# Editing a minibinder against an ASCH domain-containing protein

The target was an ASCH domain-containing protein from Thermodesulfobacteriota, possibly one domain of a longer chain.

Target sequence: MARIPLEKALNWALSQAPQLKEGDCLDLLCKKRNRLVRIVKLKKGYRLEERGFFKEDHQAAELKELAKVLARLIAREFPRSHMLWAFKRRA

Starting binder, 83 residues: NEDELEARLALMVLRILIRNSVKQLRENSGPRKRREIARKYRKHIKELRRSNKHLKGPLKEEIERLATKWIRANSRVAGESPQ

The site was mostly helical, spanning target L10 to Q19 and E62 to K68, with Y46 on a strand. Binder helices 1 and 2 faced it. Each step edited the template, the best design so far. All structures and binding effects here were predicted by computation, not measured.

## Step 1: L to N at position 9, K to R at 40, H to E at 44, E to P at 47

Binder L9 lay against target A67 and K68, and H44 against target P18 and L63. Binder K40 and E47 only grazed the target. Predicted affinity decreased sharply, leaving no reliable pose. Lost nonpolar contact or proline disrupting helix 2 could have been responsible.

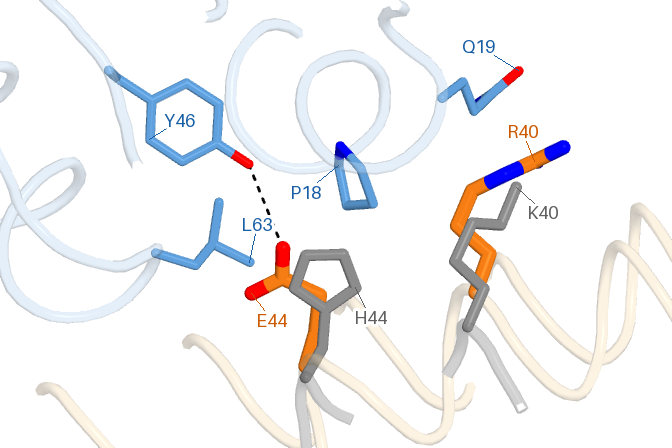
Binder edits at 44 and 40 near target P18, Q19 and L63, with old side chains gray, new ones orange and target residues blue. These views use one predicted model apiece and draw its polar contacts as dashes; the text goes by what most predictions agree on, which may be fewer bonds.

## Step 2: L to Y at position 9, I to E at 16

Both residues sat on helix 1, L9 meeting target A67 and K68, and I16 meeting target N11, L14 and S15. The variant scored below the template. Binder Y9 also reached target A71, while E16 lost target S15. A charge beside the target's leucine was probably unfavorable.

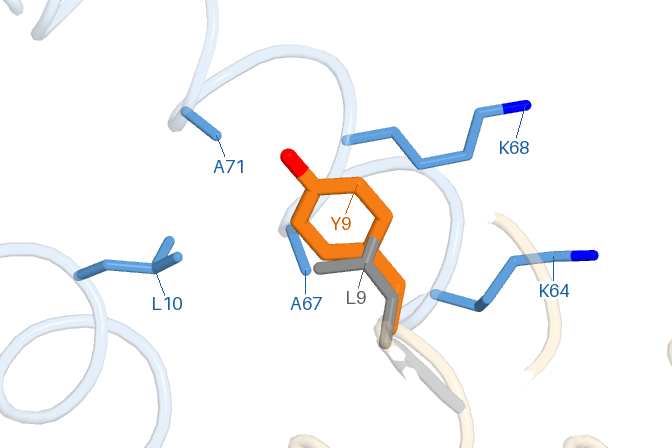
Binder L to Y at position 9, near target A67, K68 and A71.

## Step 3: L to A at position 14, R to K at 76

Neither binder residue, on helices 1 and 3, had steady target contact. Computed binding went up, and both edits entered the template. The new residues made no lasting contacts either, leaving the gain unexplained.

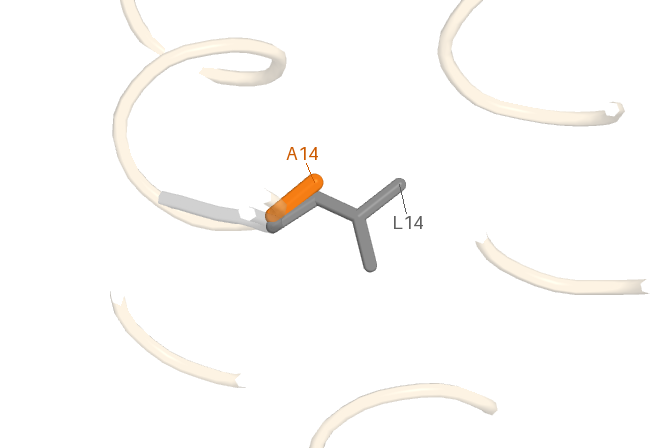
Binder L to A at position 14, with no target residue nearby.

## Step 4: R to K at position 42, N to S at 52

On helix 2, N52 hydrogen-bonded to target K64, while R42 had no steady partner. Predicted affinity increased, and both edits were kept. Binder S52 only brushed target K64, but neighboring S51 gained a hydrogen bond and packing with target E62, which may have helped.

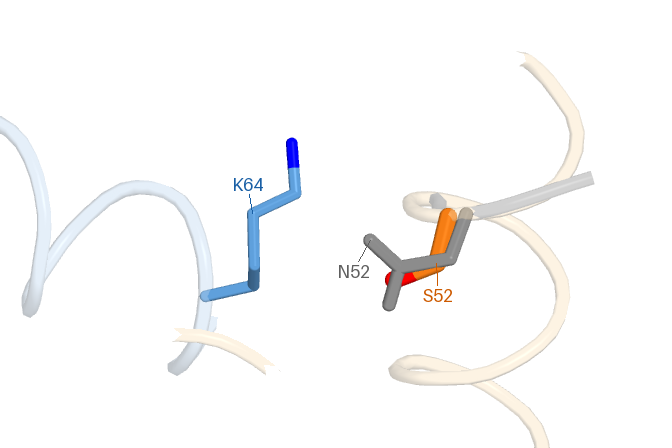
Binder N to S at position 52, near target K64.

## Step 5: N to H at position 20, S to A at 52

Binder N20 hydrogen-bonded to the backbone of target S15, and S52 grazed target K64. The pair scored far below the template. Neither replacement held a contact, and binder E6 lost its salt bridge to target K64. These polar links probably mattered.

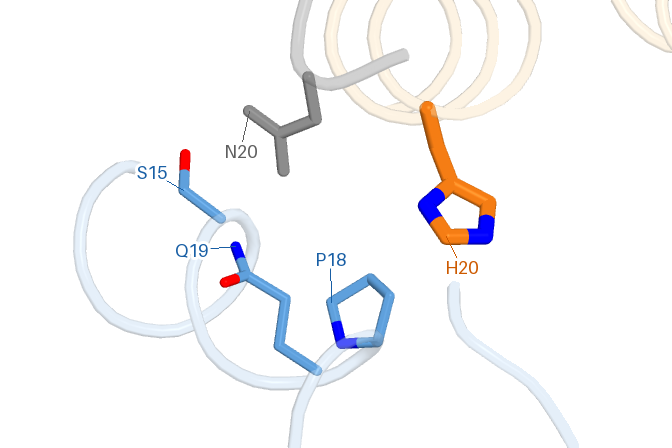
Binder N to H at position 20, near target S15, P18 and Q19.

## Step 6: E to Q at position 6, I to Y at 16, R to Y at 19, S to D at 51

Binder E6 formed salt bridges with target K64 and K68. I16 and R19 both contacted target N11 and S15, and S51 hydrogen-bonded to target E62 and K64. Computed binding fell steeply, with no dependable pose. Neutralizing position 6 and placing an acid beside target E62 were plausible causes.

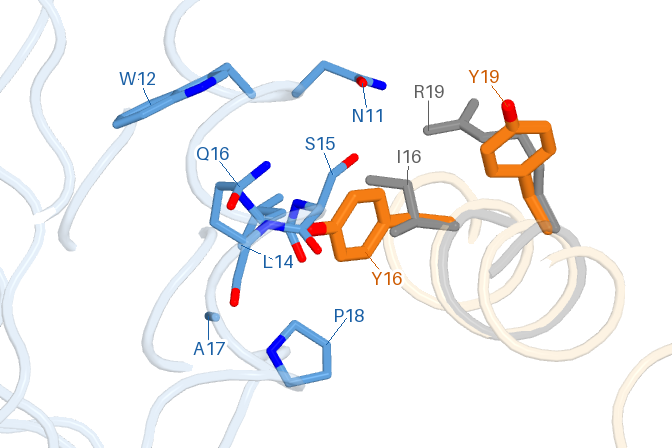
Binder tyrosines at 16 and 19 near target N11, L14 and S15, overlaid on the earlier pose.

## Step 7: I to S at position 16, E to R at 47

Binder I16 covered target N11, L14 and S15, while E47 rested against target E62. Predicted affinity decreased greatly, and the pose became uncertain. Serine probably offered too little nonpolar surface, though the charge reversal may have contributed.

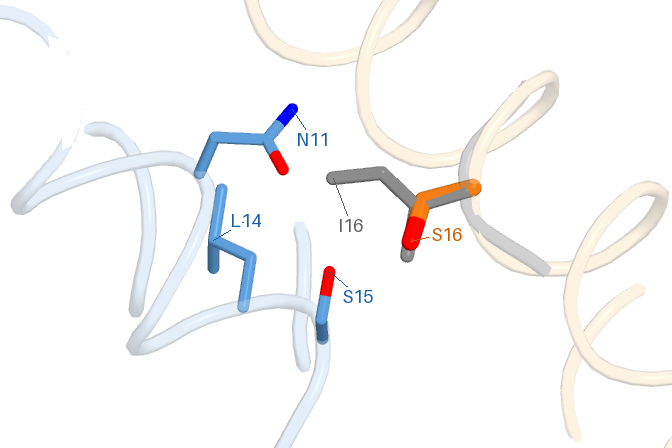
Binder I to S at position 16 near target N11, L14 and S15, overlaid on the earlier pose.

## Step 8: V to A at position 22, Q to E at 24, G to S at 30, K to A at 60

Only binder Q24 approached the target, brushing its Q19. This combination scored above the template and replaced it. Binder E24 now hydrogen-bonded to target Q19, whose amide suits a carboxylate partner. That bond may have helped, but no edit was tested alone.

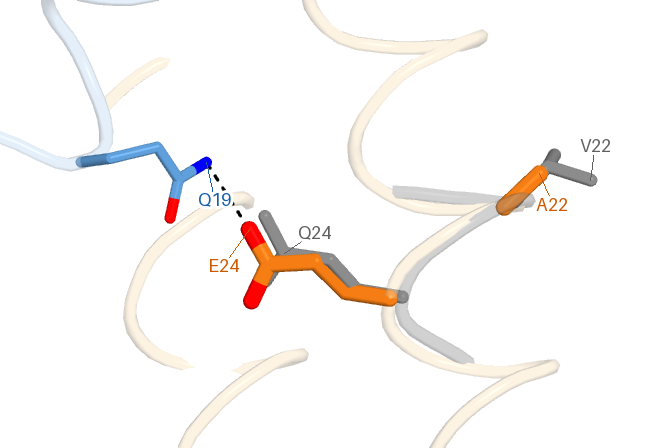
Binder edits at 24 and 22, with target Q19.

## Step 9: A to V at position 10, I to V at 16, L to A at 17, S to M at 51

In order, these binder residues touched target K64, the patch around L14, L63 and E62. Computed binding went down sharply, and no trustworthy pose emerged. Shortening two adjacent hydrophobic side chains may have hollowed out the interface.

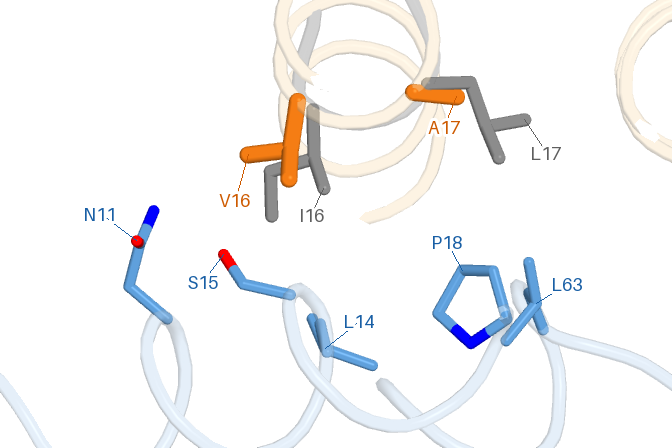
Binder edits at 16 and 17 near target L14 and L63, overlaid on the earlier pose.

## Step 10: H to F at position 44, K to E at 56, A to G at 60, K to E at 69

Of these binder residues, only H44 had steady contacts, with target P18 and L63. Predicted affinity held level, so the template stayed. Binder F44 kept both contacts, suggesting that another flat ring could serve.

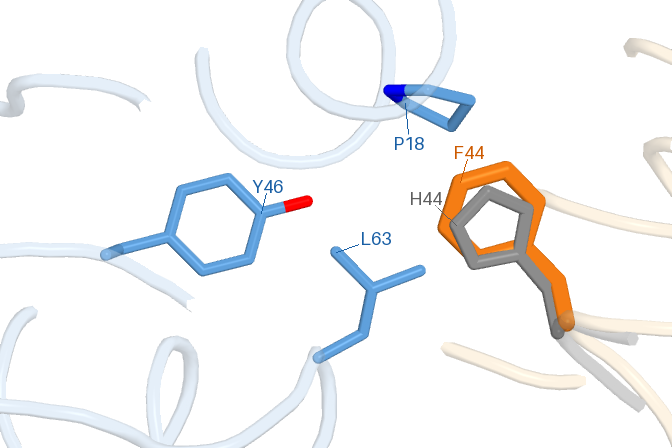
Binder H to F at position 44, near target P18, Y46 and L63.

## Step 11: L to F at position 9, I to V at 16

Binder L9 leaned on target A67 and K68, and I16 on target N11, L14 and S15. The variant scored about level and was not adopted. Binder F9 added target A71, while V16 lost target N11. Keeping both positions hydrophobic apparently sufficed.

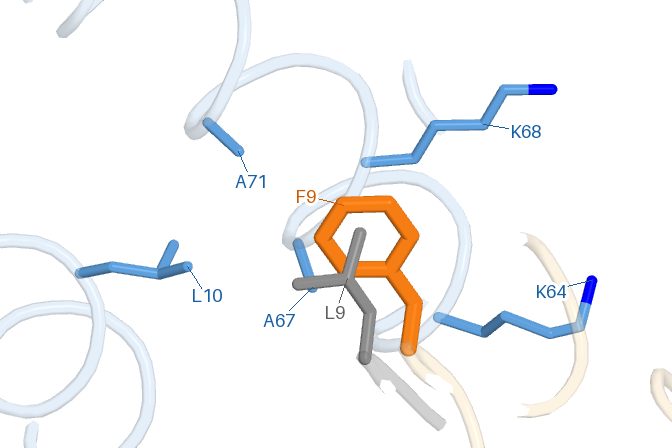
Binder L to F at position 9, near target A67, K68 and A71.

## Step 12: L to Y at position 17, Y to H at 41

Binder L17 touched target L63, and Y41 hydrogen-bonded to target Q19. A large decrease in predicted affinity followed. Binder Y17 still met target L63, but H41 lost its partner, and N20 lost its backbone bond to target S15. The bulkier ring may have displaced neighboring contacts.

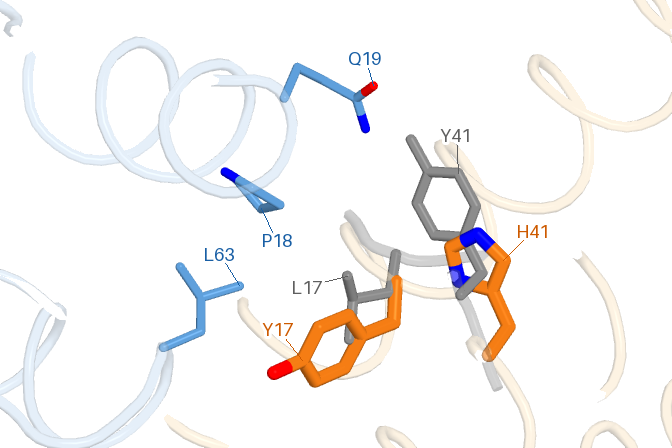
Binder edits at 17 and 41, near target P18, Q19 and L63.

## Step 13: L to E at position 17, E to D at 24

Binder L17 rested on target L63, and E24 bonded to target Q19. Computed binding dropped far below the template's. Binder E17 remained against the target's leucine, probably a poor setting for a charge, while D24 seemed too short to hold target Q19.

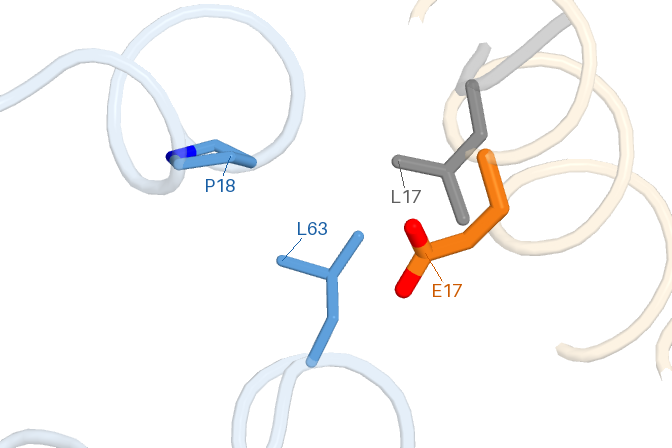
Binder L to E at position 17, near target P18 and L63.

## Step 14: M to E at position 12, I to A at 16

Binder M12 lay on target L10 and L14, with I16 sharing the latter. Predicted affinity decreased markedly. Binder E12 merely grazed target N11, and A16 retained only target L14. The target's two leucines had likely lost too much hydrophobic cover.

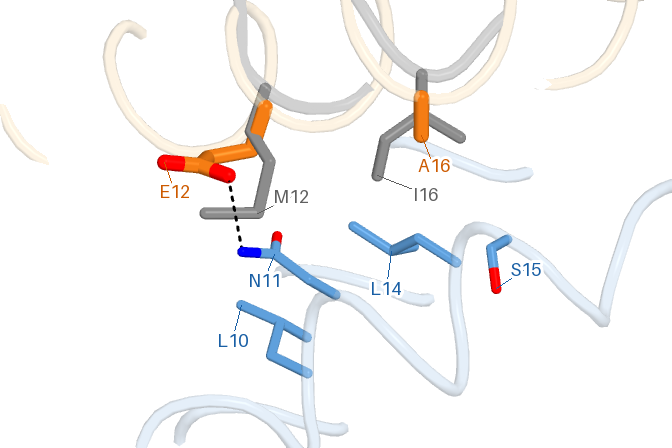
Binder edits at 16 and 12, near target L10, N11, L14 and S15.

## Step 15: I to A at position 16, H to K at 44

Binder I16 met target N11, L14 and S15, and H44 met target P18 and L63. The result scored far below the template, without a credible pose. Weakening the packing of both helices at once was a likely cause.

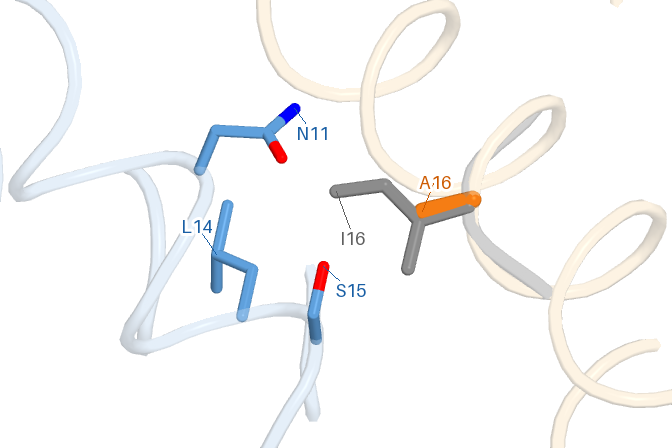
Binder I to A at position 16 near target N11, L14 and S15, overlaid on the earlier pose.

## Step 16: E to N at position 47, S to R at 51

Both helix 2 residues rested against target E62. Computed binding went down steeply, and the pose changed. Binder N47 had no steady contact, while R51 met target P5 and K8 and formed a salt bridge with target E7. That bridge apparently could not replace the original fit.

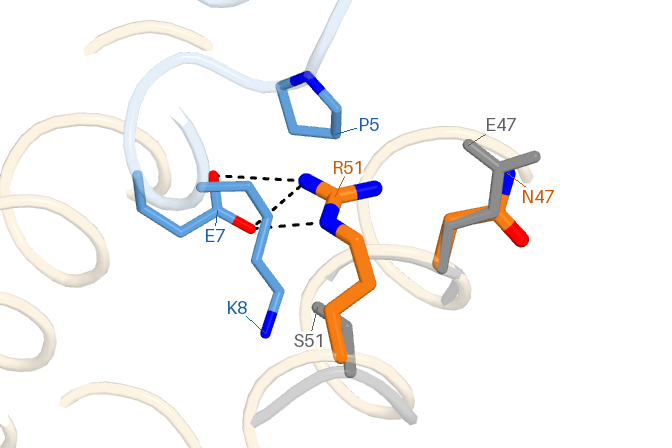
Binder edits at 51 and 47 near target P5, E7 and K8, with the old binder overlaid on the new pose.

## Step 17: I to V at position 16, L to K at 17, Y to H at 41, L to F at 48

In order, these binder residues met the target's L14 patch, L63, Q19 and, faintly, K64. Predicted affinity decreased heavily, and the placement was unreliable. Since valine at 16 had been tolerated in step 11, the other edits were likelier causes, particularly a charge facing target L63.

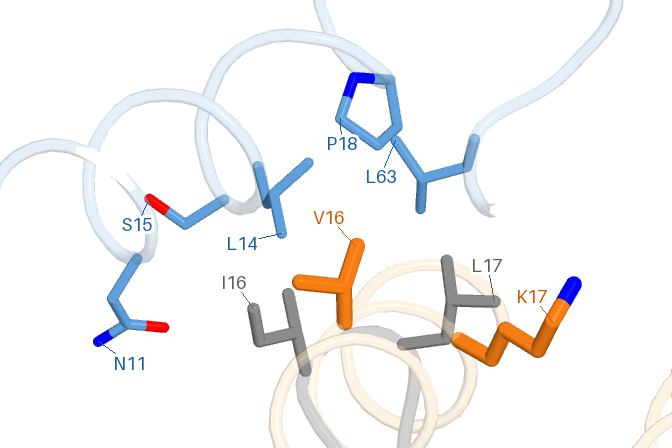
Binder edits at 16 and 17, near target L14, S15 and L63.

## Step 18: N to S at position 1, R to M at 8, H to Y at 44, K to E at 76

Only binder H44 steadily touched the target, at P18 and L63. Computed binding was essentially unchanged, and the template remained. Binder Y44 kept both contacts and hydrogen-bonded to the backbone of target P18, again suggesting tolerance for rings.

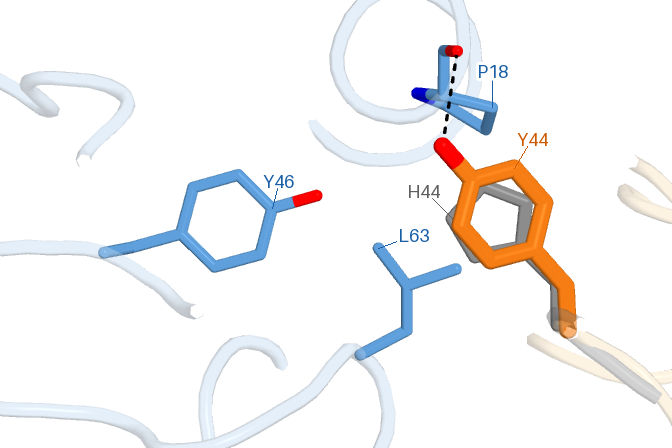
Binder H to Y at position 44, near target P18, Y46 and L63.

## Step 19: E to R at position 6, L to Y at 9, K to R at 40, E to L at 47

Binder E6 paired with target K64 and K68, and L9 touched target A67 and K68. K40 bonded to target Q19, and E47 met target E62. The variant scored far below the template, in a different pose. Binder R6 moved to target N11, Y9 toward target L6 and I74, R40 to target H82, and L47 toward target P5. Repulsion between arginine at 6 and the target's lysines may have driven the shift.

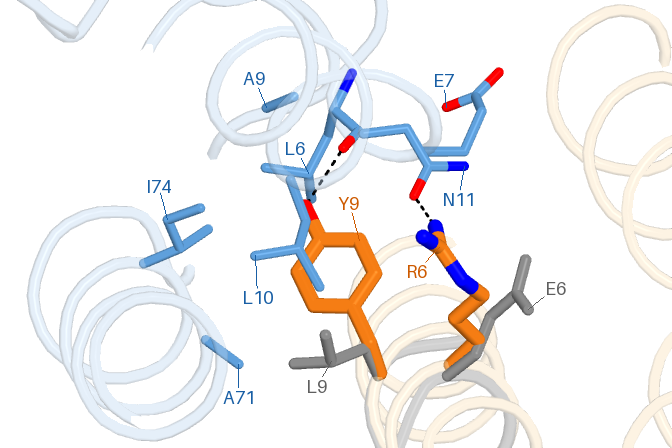
Binder edits at 9 and 6 near target L6, L10, N11 and I74, with the old binder overlaid on the new pose.

## What the predictions favored

The best design came from step 8 and carried the edits of steps 3, 4 and 8. It scored far above the start, with a confidently modelled interface.

Final sequence: NEDELEARLALMVARILIRNSAKELRENSSPRKRREIARKYKKHIKELRRSSKHLKGPLAEEIERLATKWIRANSKVAGESPQ

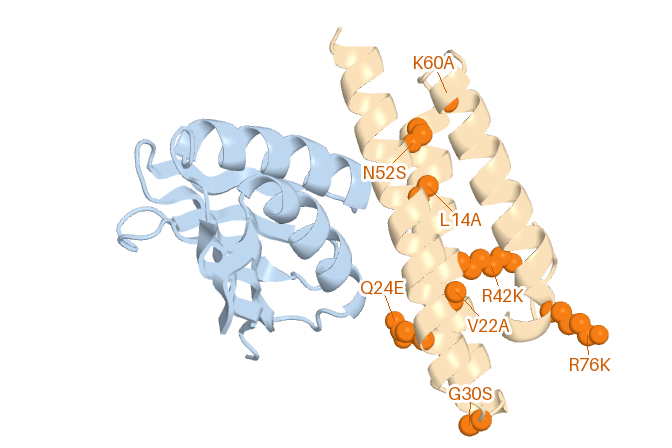
The final complex, with the target pale blue, the binder pale orange and changed side chains as orange spheres.

The predictions favored a hydrophobic face on binder helix 1: L9 against target A67 and K68, A10 against K64, M12 and I16 over L14, and V13 and L17 against L63. On helix 2, position 44 accepted H, F or Y against target P18 and L63.

Polar contacts framed this core. Binder E6 paired with target K64 and K68, and N20 with the backbone of target S15. Binder E24, K40 and Y41 bonded to target Q19, while E47 and the small S51 rested against target E62.

Because edits always came in groups, individual effects remained inferences. The predictions argued against charges at binder positions 12, 16, 17 and 44, shrinking 16 below valine, removing the acid at 6, and replacing L17, N20, E47 or S51.